A tryptophan on a short helix sat in the middle of the site, with phenylalanines nearby and charged residues around the rim. The target was a MobA-like NTP transferase domain-containing protein from Clonostachys, and the binder an 88-residue helical minibinder.

Target sequence: MSSSPEPPFLPLILAGGRATRMGCPKHLLSTPNGKHLYENQIEVIREAFPGITEIYISLAQDSQLDDLLQMACSENGCLLEGNPRVRLKVIFDEERNLSNESAGPASGILAAANLRPNTTWLVVACDFPFLTADALRQLVSHYEQPVTCFRNLKGYCEPLLGLWSPQALGYLADNHKKGVLSPSRVVDKLGGPMLLPTRDPQWTLFNVNSRADWTATMKAFSFGQDNSSI

Starting binder sequence: MRRRIEERLEEIRDHMEEFDEDFNEDFAELMREFRKFMRAVRSGGSSEEIRELRRRVMNQLRFMDMQTVRFDDRMKEVLEDIMEELRR

Modelled complex:
Amino acid sequence: MSSSPEPPFLPLILAGGRATRMGCPKHLLSTPNGKHLYENQIEVIREAFPGITEIYISLAQDSQLDDLLQMACSENGCLLEGNPRVRLKVIFDEERNLSNESAGPASGILAAANLRPNTTWLVVACDFPFLTADALRQLVSHYEQPVTCFRNLKGYCEPLLGLWSPQALGYLADNHKKGVLSPSRVVDKLGGPMLLPTRDPQWTLFNVNSRADWTATMKAFSFGQDNSSI
Amino acid sequence: MRRRIEERLEEIRDHMEEFDEDFNEDFAELMREFRKFMRAVRSGGSSEEIRELRRRVMNQLRFMDMQTVRFDDRMKEVLEDIMEELRR
Repeated sequence: MSSSPEPPFLPLILAGGRATRMGCPKHLLSTPNGKHLYENQIEVIREAFPGITEIYISLAQDSQLDDLLQMACSENGCLLEGNPRVRLKVIFDEERNLSNESAGPASGILAAANLRPNTTWLVVACDFPFLTADALRQLVSHYEQPVTCFRNLKGYCEPLLGLWSPQALGYLADNHKKGVLSPSRVVDKLGGPMLLPTRDPQWTLFNVNSRADWTATMKAFSFGQDNSSI
Repeated sequence: MRRRIEERLEEIRDHMEEFDEDFNEDFAELMREFRKFMRAVRSGGSSEEIRELRRRVMNQLRFMDMQTVRFDDRMKEVLEDIMEELRR
């Protein structure tokens, strides 16, 4: 392989979560180009980092799978088409059967940390449909331990778009044992850079949590026709 | 039934308040970007600078437009739910 050097992090797409209000798992929402929402994040990561050879995706054990994700569940993952080729690997969260608590995003991050300890993880939630390669490059170029993530215009962190050091993941694991599930608590406690996206921060950080959010997203996809001349 | 309708009516008020706050903040951001754009035009900024600032203003307007679609869909859902409950 005469590709670019391996970057010092591994990308993790978070696709887990419950989409009860939407009636459909978020990761399988279809964009107008025929790709599922998680596939958009794969393409953004590949564009941002040509040296990437592996992308991980976290799913709950009961997640619905499309054909690509089924192939990616094998021990060797699925080798994606393109140049360079990238291996997509599925990681399943630990299931929680008690009290109907969902695993939550911390469980997906911790599954990755357990698989590859001492690794810095680039965490990318799938429900940011307007995330760009430039935004991911901004995170990486400004990375400082313990966590480097985005913040919105109101100053609230977005820890599910960020780089997580092994130290921060250790703290997340300790919190998780104590029932403190939110990754933002780690950012609040340990600190680290919180970046405002340099271009279009409200677009970059728009996320889909409801059917109304998705309706708005589909309208926004129609805007892509006219940024020219006038 | 009555309690469920009252909860949905409270939801309408909550959605209206949230939208008002968010949209006012979005408008403030629009005005900040617009002032940068107009300053560049008035001072004779480069074509590239003016084009980028225009793009930023246009994208802020599109973001606000998108947010109105979200609010409209959310409100329609709640109104339809109330009407369905009243038909029972």

All structures and outcomes here were computed, and no affinity was measured. Residues numbered below 100 in this account belong to the binder, and those above 100 to the target. The binder's second helix lay along the site, with Phe63 and Met66 against the target's Trp203 and Phe206. Each trial modified the working design, the best one up to that point.

Trial 1 put glycine in place of Asn59, asparagine in place of Arg70 and isoleucine in place of Arg74. Asn59 had hydrogen-bonded to Asp200 and Trp203, and both arginines had formed salt bridges with Asp213. Predicted binding was sharply reduced. No reliable pose emerged, perhaps because polar anchors at both ends of the site went at once.

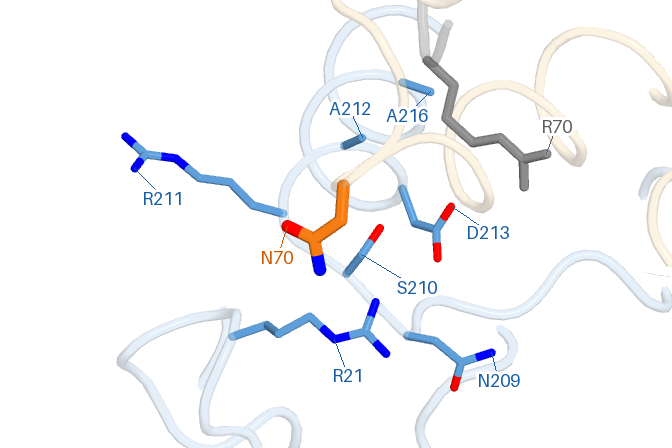
Asparagine in place of Arg70 near the target's Ala212 and Asp213, with the old side chain gray, the new one orange and target residues blue. The close-ups each come from a single predicted structure, whose polar contacts are dashed; some don't hold up in repeat predictions, and the text doesn't count them.

Trial 2 placed asparagine at both Asp22 and Arg55, which had paired with Lys154 and Asp200 respectively. The variant came out far behind in the prediction. Its placement was uncertain, plausibly because neutral amides could replace neither salt bridge.

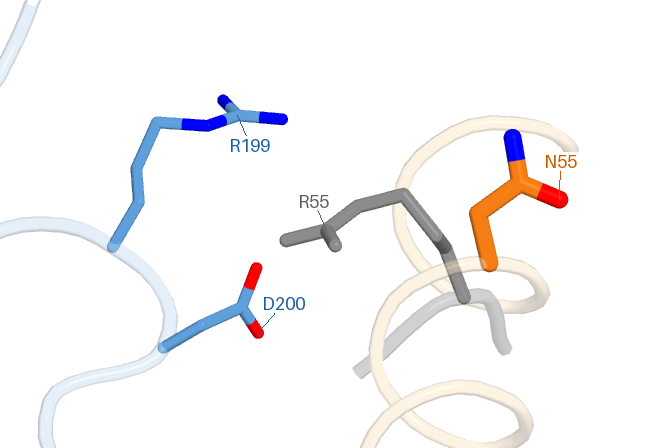
Asparagine in place of Arg55, beside the target's Arg199 and Asp200.

In trial 3, leucine replaced Asp26, a hydrogen-bond partner of Gln202, and tyrosine replaced Arg62, which had rested on Phe223. Predicted binding was essentially unchanged, so neither was kept. The tyrosine touched Trp203 as well as Phe223 and hydrogen-bonded to Asn227, while the leucine only grazed Gln202. Gain and loss may have cancelled.

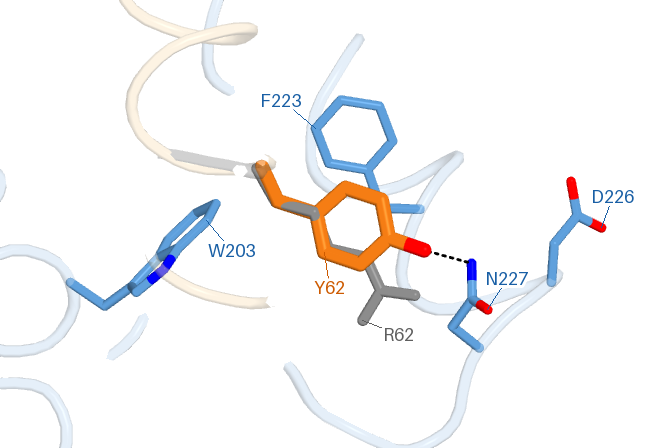
Tyrosine in place of Arg62, with the target's Trp203, Phe223 and Asn227.

Trial 4 tried histidine in place of Arg62, next to Phe223, and leucine in place of Val69, which had lain against Thr215, Ala216 and Lys219. It scored below the working design. Histidine still met Phe223, but leucine reached only Lys219, and Asp65 and Met66 lost contact with Phe223 and Phe130 respectively. The longer leucine may have seated the helix less snugly.

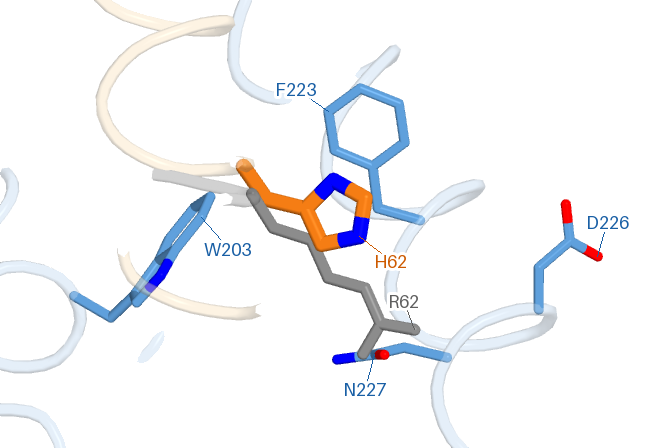
Histidine in place of Arg62, near the target's Trp203 and Phe223.

Trial 5 combined aspartate in place of Glu25, a partner of Lys154, lysine in place of Arg54, which had no lasting contact, and leucine in place of Phe63, which had nestled among Gln202, Trp203 and Phe206. Predicted binding fell steeply. No dependable pose was found, and losing the central aromatic ring was one plausible cause.

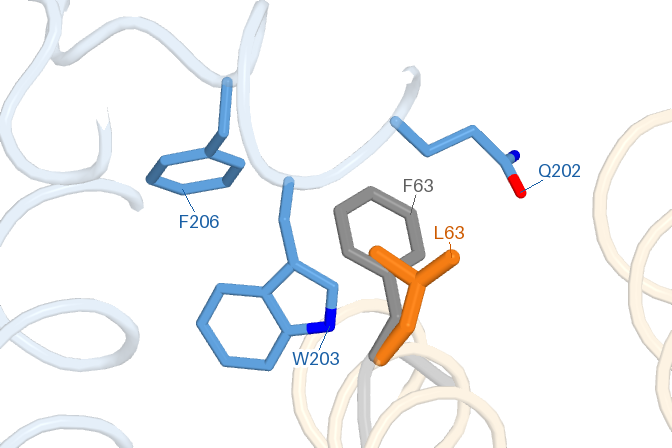
Leucine in place of Phe63, among the target's Gln202, Trp203 and Phe206.

Trial 6 introduced lysine in place of Glu25 and alanine in place of Glu52, whose carboxylates had paired with Lys154 and Arg199. This variant scored far below the working design. It had no settled pose, possibly because two salt bridges were removed together.

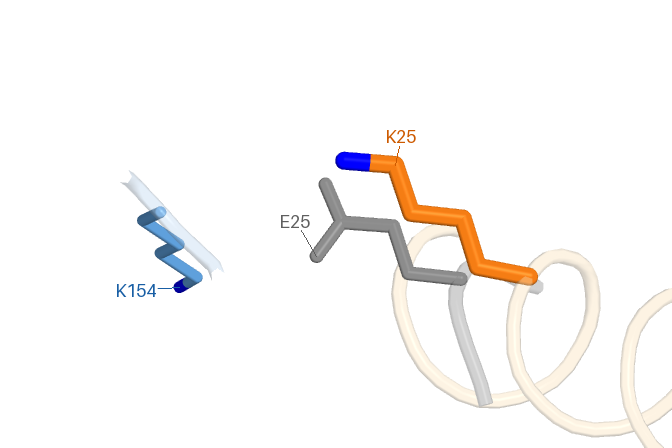
Lysine in place of Glu25, beside the target's Lys154.

In trial 7, glycine took the place of Arg62 and histidine that of Phe63, neighbors that had covered Phe223 and the Trp203 patch. Predicted binding was greatly reduced. The complex could not be modelled with confidence; glycine tends to loosen a helix, and histidine was probably too polar for this patch.

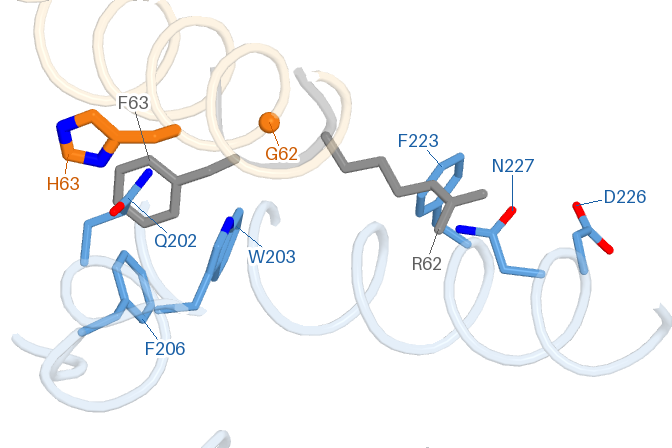
Glycine in place of Arg62 and histidine in place of Phe63, with the target's Trp203, Phe206 and Phe223.

Trial 8 put asparagine in place of Gln67, which had brushed Phe206, and methionine in place of Arg70, which had touched Ala212 and paired with Asp213. The prediction left it far behind. No trustworthy pose remained, and suspicion fell on the lost charge opposite Asp213.

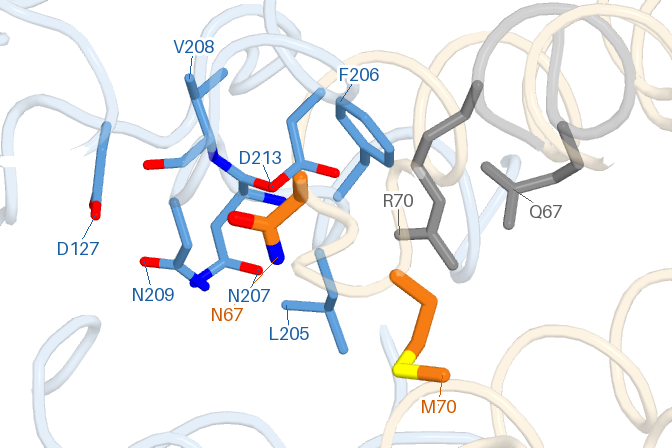
Asparagine in place of Gln67 and methionine in place of Arg70, near the target's Phe206 and Asp213.

Trial 9 used lysine in place of Arg62, on Phe223, and glutamine in place of Arg74, which had touched Ala212 and shared Asp213 with Arg70. Predicted binding was improved, and this became the working design. Lysine stayed on Phe223, and glutamine kept Ala212 but gave up the salt bridge. One arginine at Asp213 seemed sufficient, though the contacts did not explain the gain.

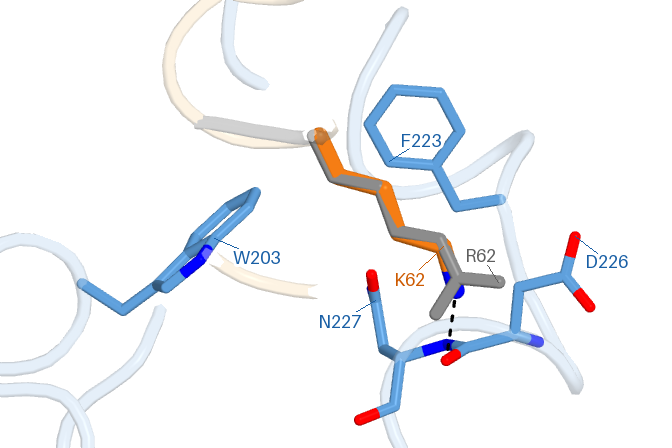
Lysine in place of Arg62, near the target's Trp203 and Phe223.

Trial 10 set arginine in place of Glu52, the partner of Arg199, and asparagine in place of Lys62, on Phe223. It scored well below the working design. Asparagine touched Trp203 and Phe223, but Arg52 found no stable partner, and the salt bridges from Glu25 to Lys154 and Arg55 to Asp200 disappeared. Repulsion from Arg199 may have displaced this end of the binder.

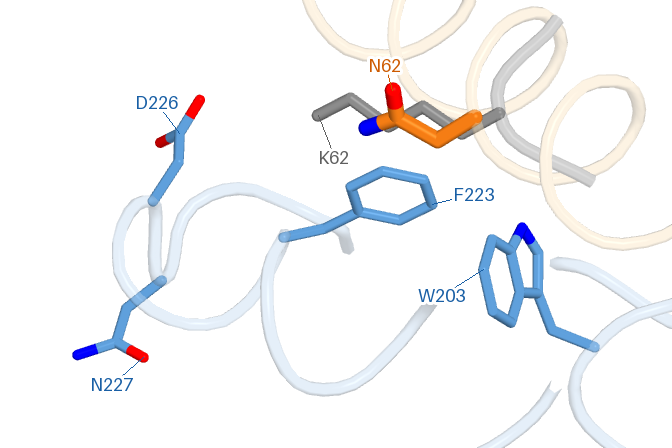
Asparagine in place of Lys62, with the target's Trp203 and Phe223.

Trial 11 put serine in place of Asn59 and alanine in place of both Asp73 and Met83. Asn59 had bonded to Asp200 and Trp203, Asp73 had touched Ala212 and Thr215, and Met83 had made no lasting contact. The variant came out ahead in the prediction, and all three substitutions were carried forward. Serine kept the hydrogen bonds and added another to Trp203, Ala73 kept both neighbors, and Arg55 settled against Arg199. The extra bond, or shedding a charge beside Ala212, could have helped.

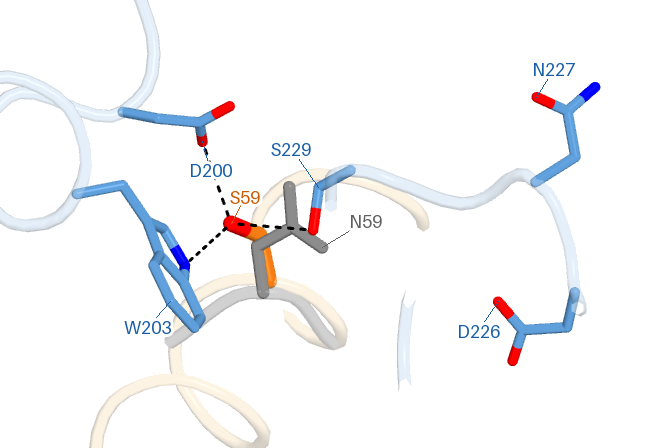
Serine in place of Asn59, beside the target's Asp200 and Trp203.

Trial 12 tried arginine in place of Glu25, which had paired with Lys154, and glutamate in place of Asp65, which had lain on Phe223. It scored above the working design and replaced it. Arg25 only skimmed Leu153 and Lys154, and Asp26 lost its bond to Gln202, but Glu65 reached Lys219 while keeping Phe223. The salt bridge allowed by that extra methylene probably outweighed the first helix's losses.

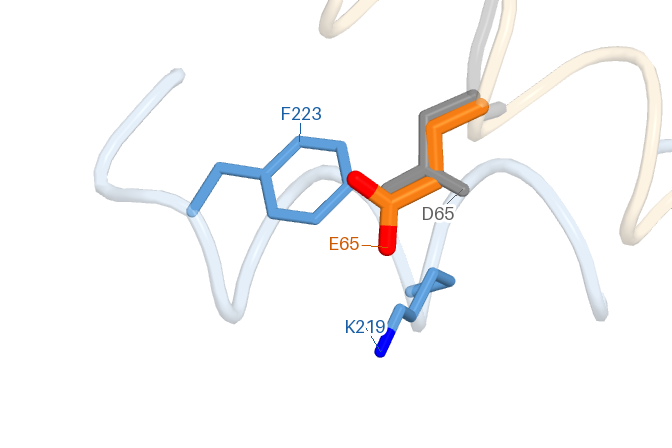
Glutamate in place of Asp65, with the target's Lys219 and Phe223.

Trial 13 brought leucine in place of Phe63, on the Trp203 patch, phenylalanine in place of Ala73, against Ala212 and Thr215, and valine in place of Asp81, which had no lasting contact. Predicted binding was reduced. Phe73 added Arg211, but Leu63 no longer reached Phe206, and Gln60 lost its bond to Gln202. Extra bulk at the edge apparently did not make up for a less filled center.

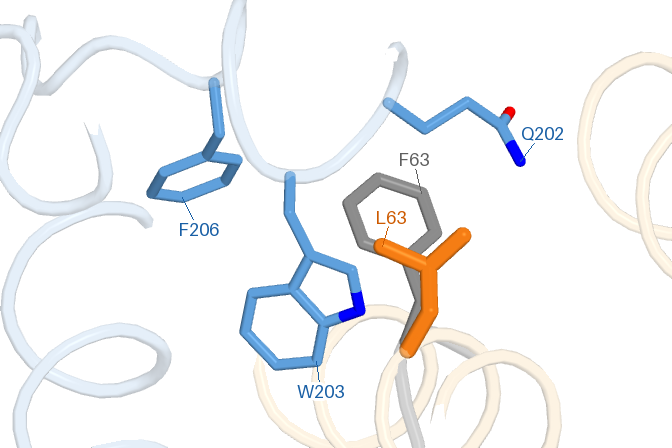
Leucine in place of Phe63, facing the target's Gln202, Trp203 and Phe206.

Trial 14 revisited two of those positions, with isoleucine in place of Phe63 by Trp203 and histidine in place of Ala73 by Ala212. It fell far behind in the prediction. No convincing pose formed, perhaps because branched isoleucine could not cover the surface a flat ring had.

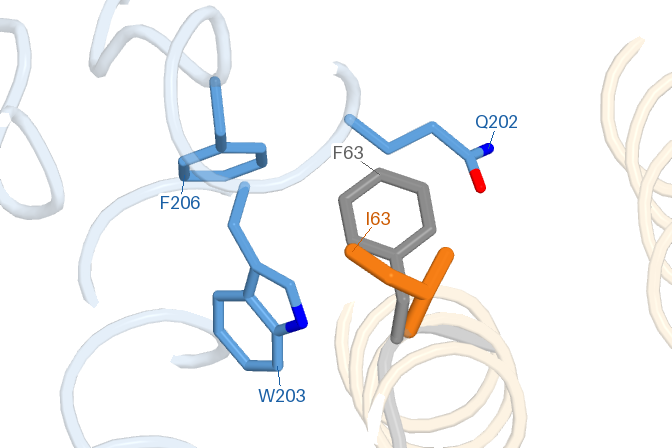
Isoleucine in place of Phe63, by the target's Gln202, Trp203 and Phe206.

Trial 15 placed glutamine at Glu52, tyrosine at Arg56 and serine at Glu77, which had lightly touched Arg199, Thr198 and Arg211 respectively. Predicted binding was much reduced. None of the new residues held a contact, and Arg55 lost both Arg199 and Asp200, suggesting that its neighbors had helped position it.

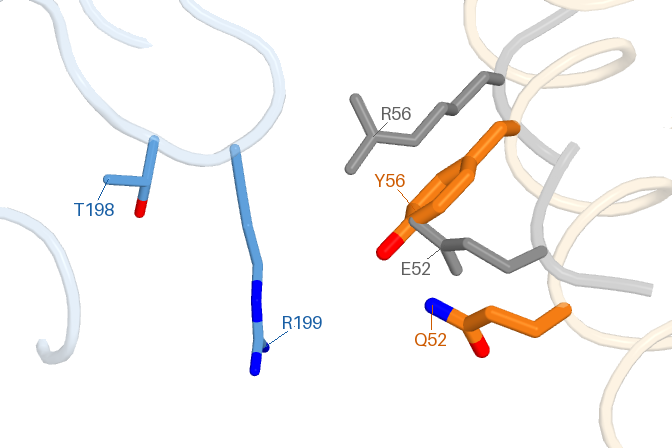
Glutamine in place of Glu52 and tyrosine in place of Arg56, near the target's Thr198 and Arg199.

Trial 16 put lysine in place of Arg8, which had no lasting contact, glutamine in place of Lys62, on Phe223, and tryptophan in place of Phe63, on the Trp203 patch. The prediction was about level, and the working design stayed. Tryptophan kept all three of the old ring's neighbors and hydrogen-bonded to Gln202, while Gln62 bonded to Gln225. Ser59 lost its bond to Asp200 and a backbone bond to Trp203, which may have offset these gains.

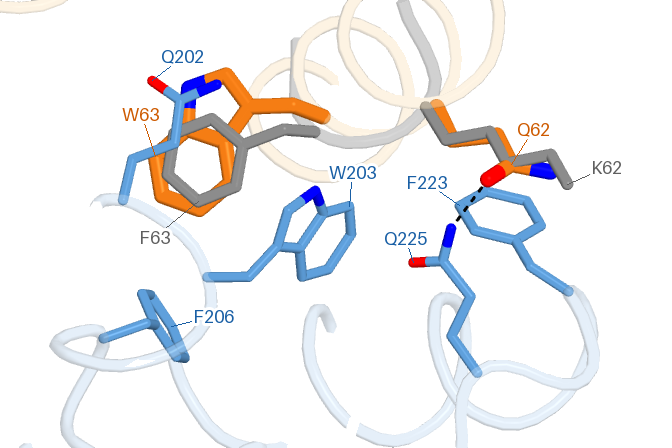
Glutamine in place of Lys62 and tryptophan in place of Phe63, with the target's Gln202, Trp203, Phe206 and Phe223.

Trial 17 tested glutamine in place of Arg55, which had lain on Arg199 and paired with Asp200, and arginine in place of Glu77, at the fringe of Arg211. The variant scored far below the working design. Neither new residue engaged the target. The missing salt bridge was a likely cause, though a positive charge near Arg211 may have contributed.

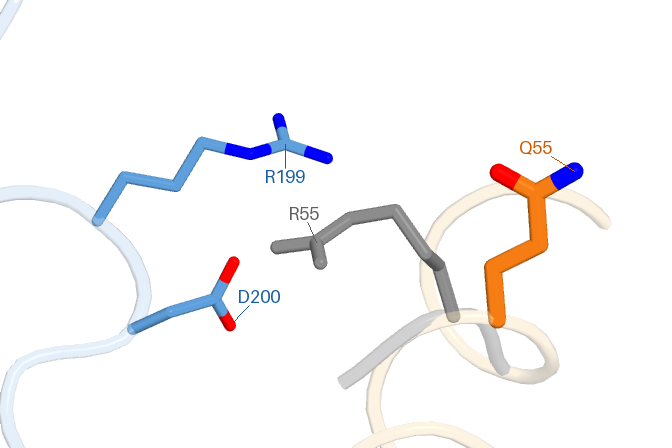
Glutamine in place of Arg55, beside the target's Arg199 and Asp200.

Trial 18 combined leucine in place of Phe63, on the Trp203 patch, with histidine in place of Arg70, which had touched Ala212 and Ala216 and paired with Asp213. Predicted binding was strongly reduced. Leucine again missed Phe206, Gln60 lost its bond to Gln202, and histidine offered Asp213 a hydrogen bond but no salt bridge. Both substitutions probably weakened an anchor.

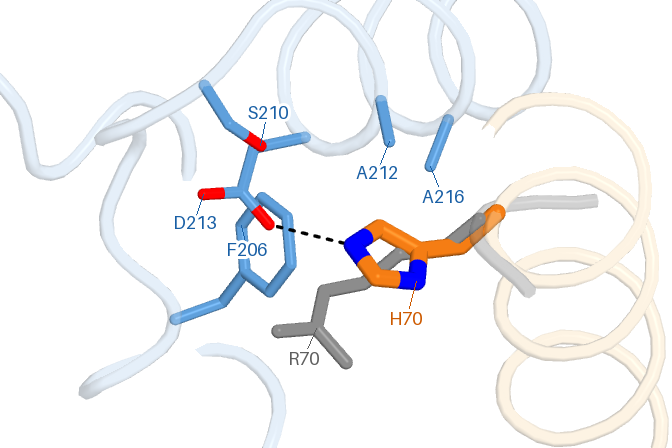
Histidine in place of Arg70, with the target's Ala212, Asp213 and Ala216.

The best design overall came from trial 12. It carried Arg25, Ser59, Lys62, Glu65, Ala73, Gln74 and Ala83, had a confidently modelled interface, and came out far ahead of the start in the prediction.

Final binder sequence: MRRRIEERLEEIRDHMEEFDEDFNRDFAELMREFRKFMRAVRSGGSSEEIRELRRRVMSQLKFMEMQTVRFDAQMKEVLEDIAEELRR

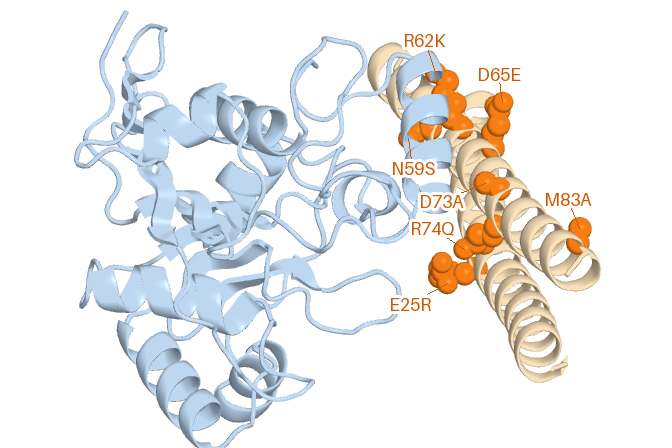
The final complex, with the target pale blue, the binder pale orange and the side chains that differ from the start as orange spheres.

The predictions favored one helix with a hydrophobic center and charged anchors on either side, although substitutions always came in groups and individual roles remain inferences. At the center, binder position 63 suited an aromatic ring spanning Trp203 and Phe206, with phenylalanine retained and tryptophan tolerated. Met66, never varied, filled the space among Phe130, Trp203, Phe206, Ala216 and Ala220. The favored anchors were Arg55 for Asp200, Arg70 for Asp213 and a glutamate at 65 long enough to reach Lys219.

Between them, the predictions favored a small hydrogen-bonding serine at 59, Gln60 toward Gln202, lysine at 62 against Phe223, and compact residues at 69 and 73. The salt bridges of Glu25 and Arg74 appeared dispensable. The changes to avoid, each seen only in variants predicted to be weaker, were leucine, isoleucine or histidine at 63, loss of either anchoring arginine, and removal of the negative charge at 52 near the target's Arg199.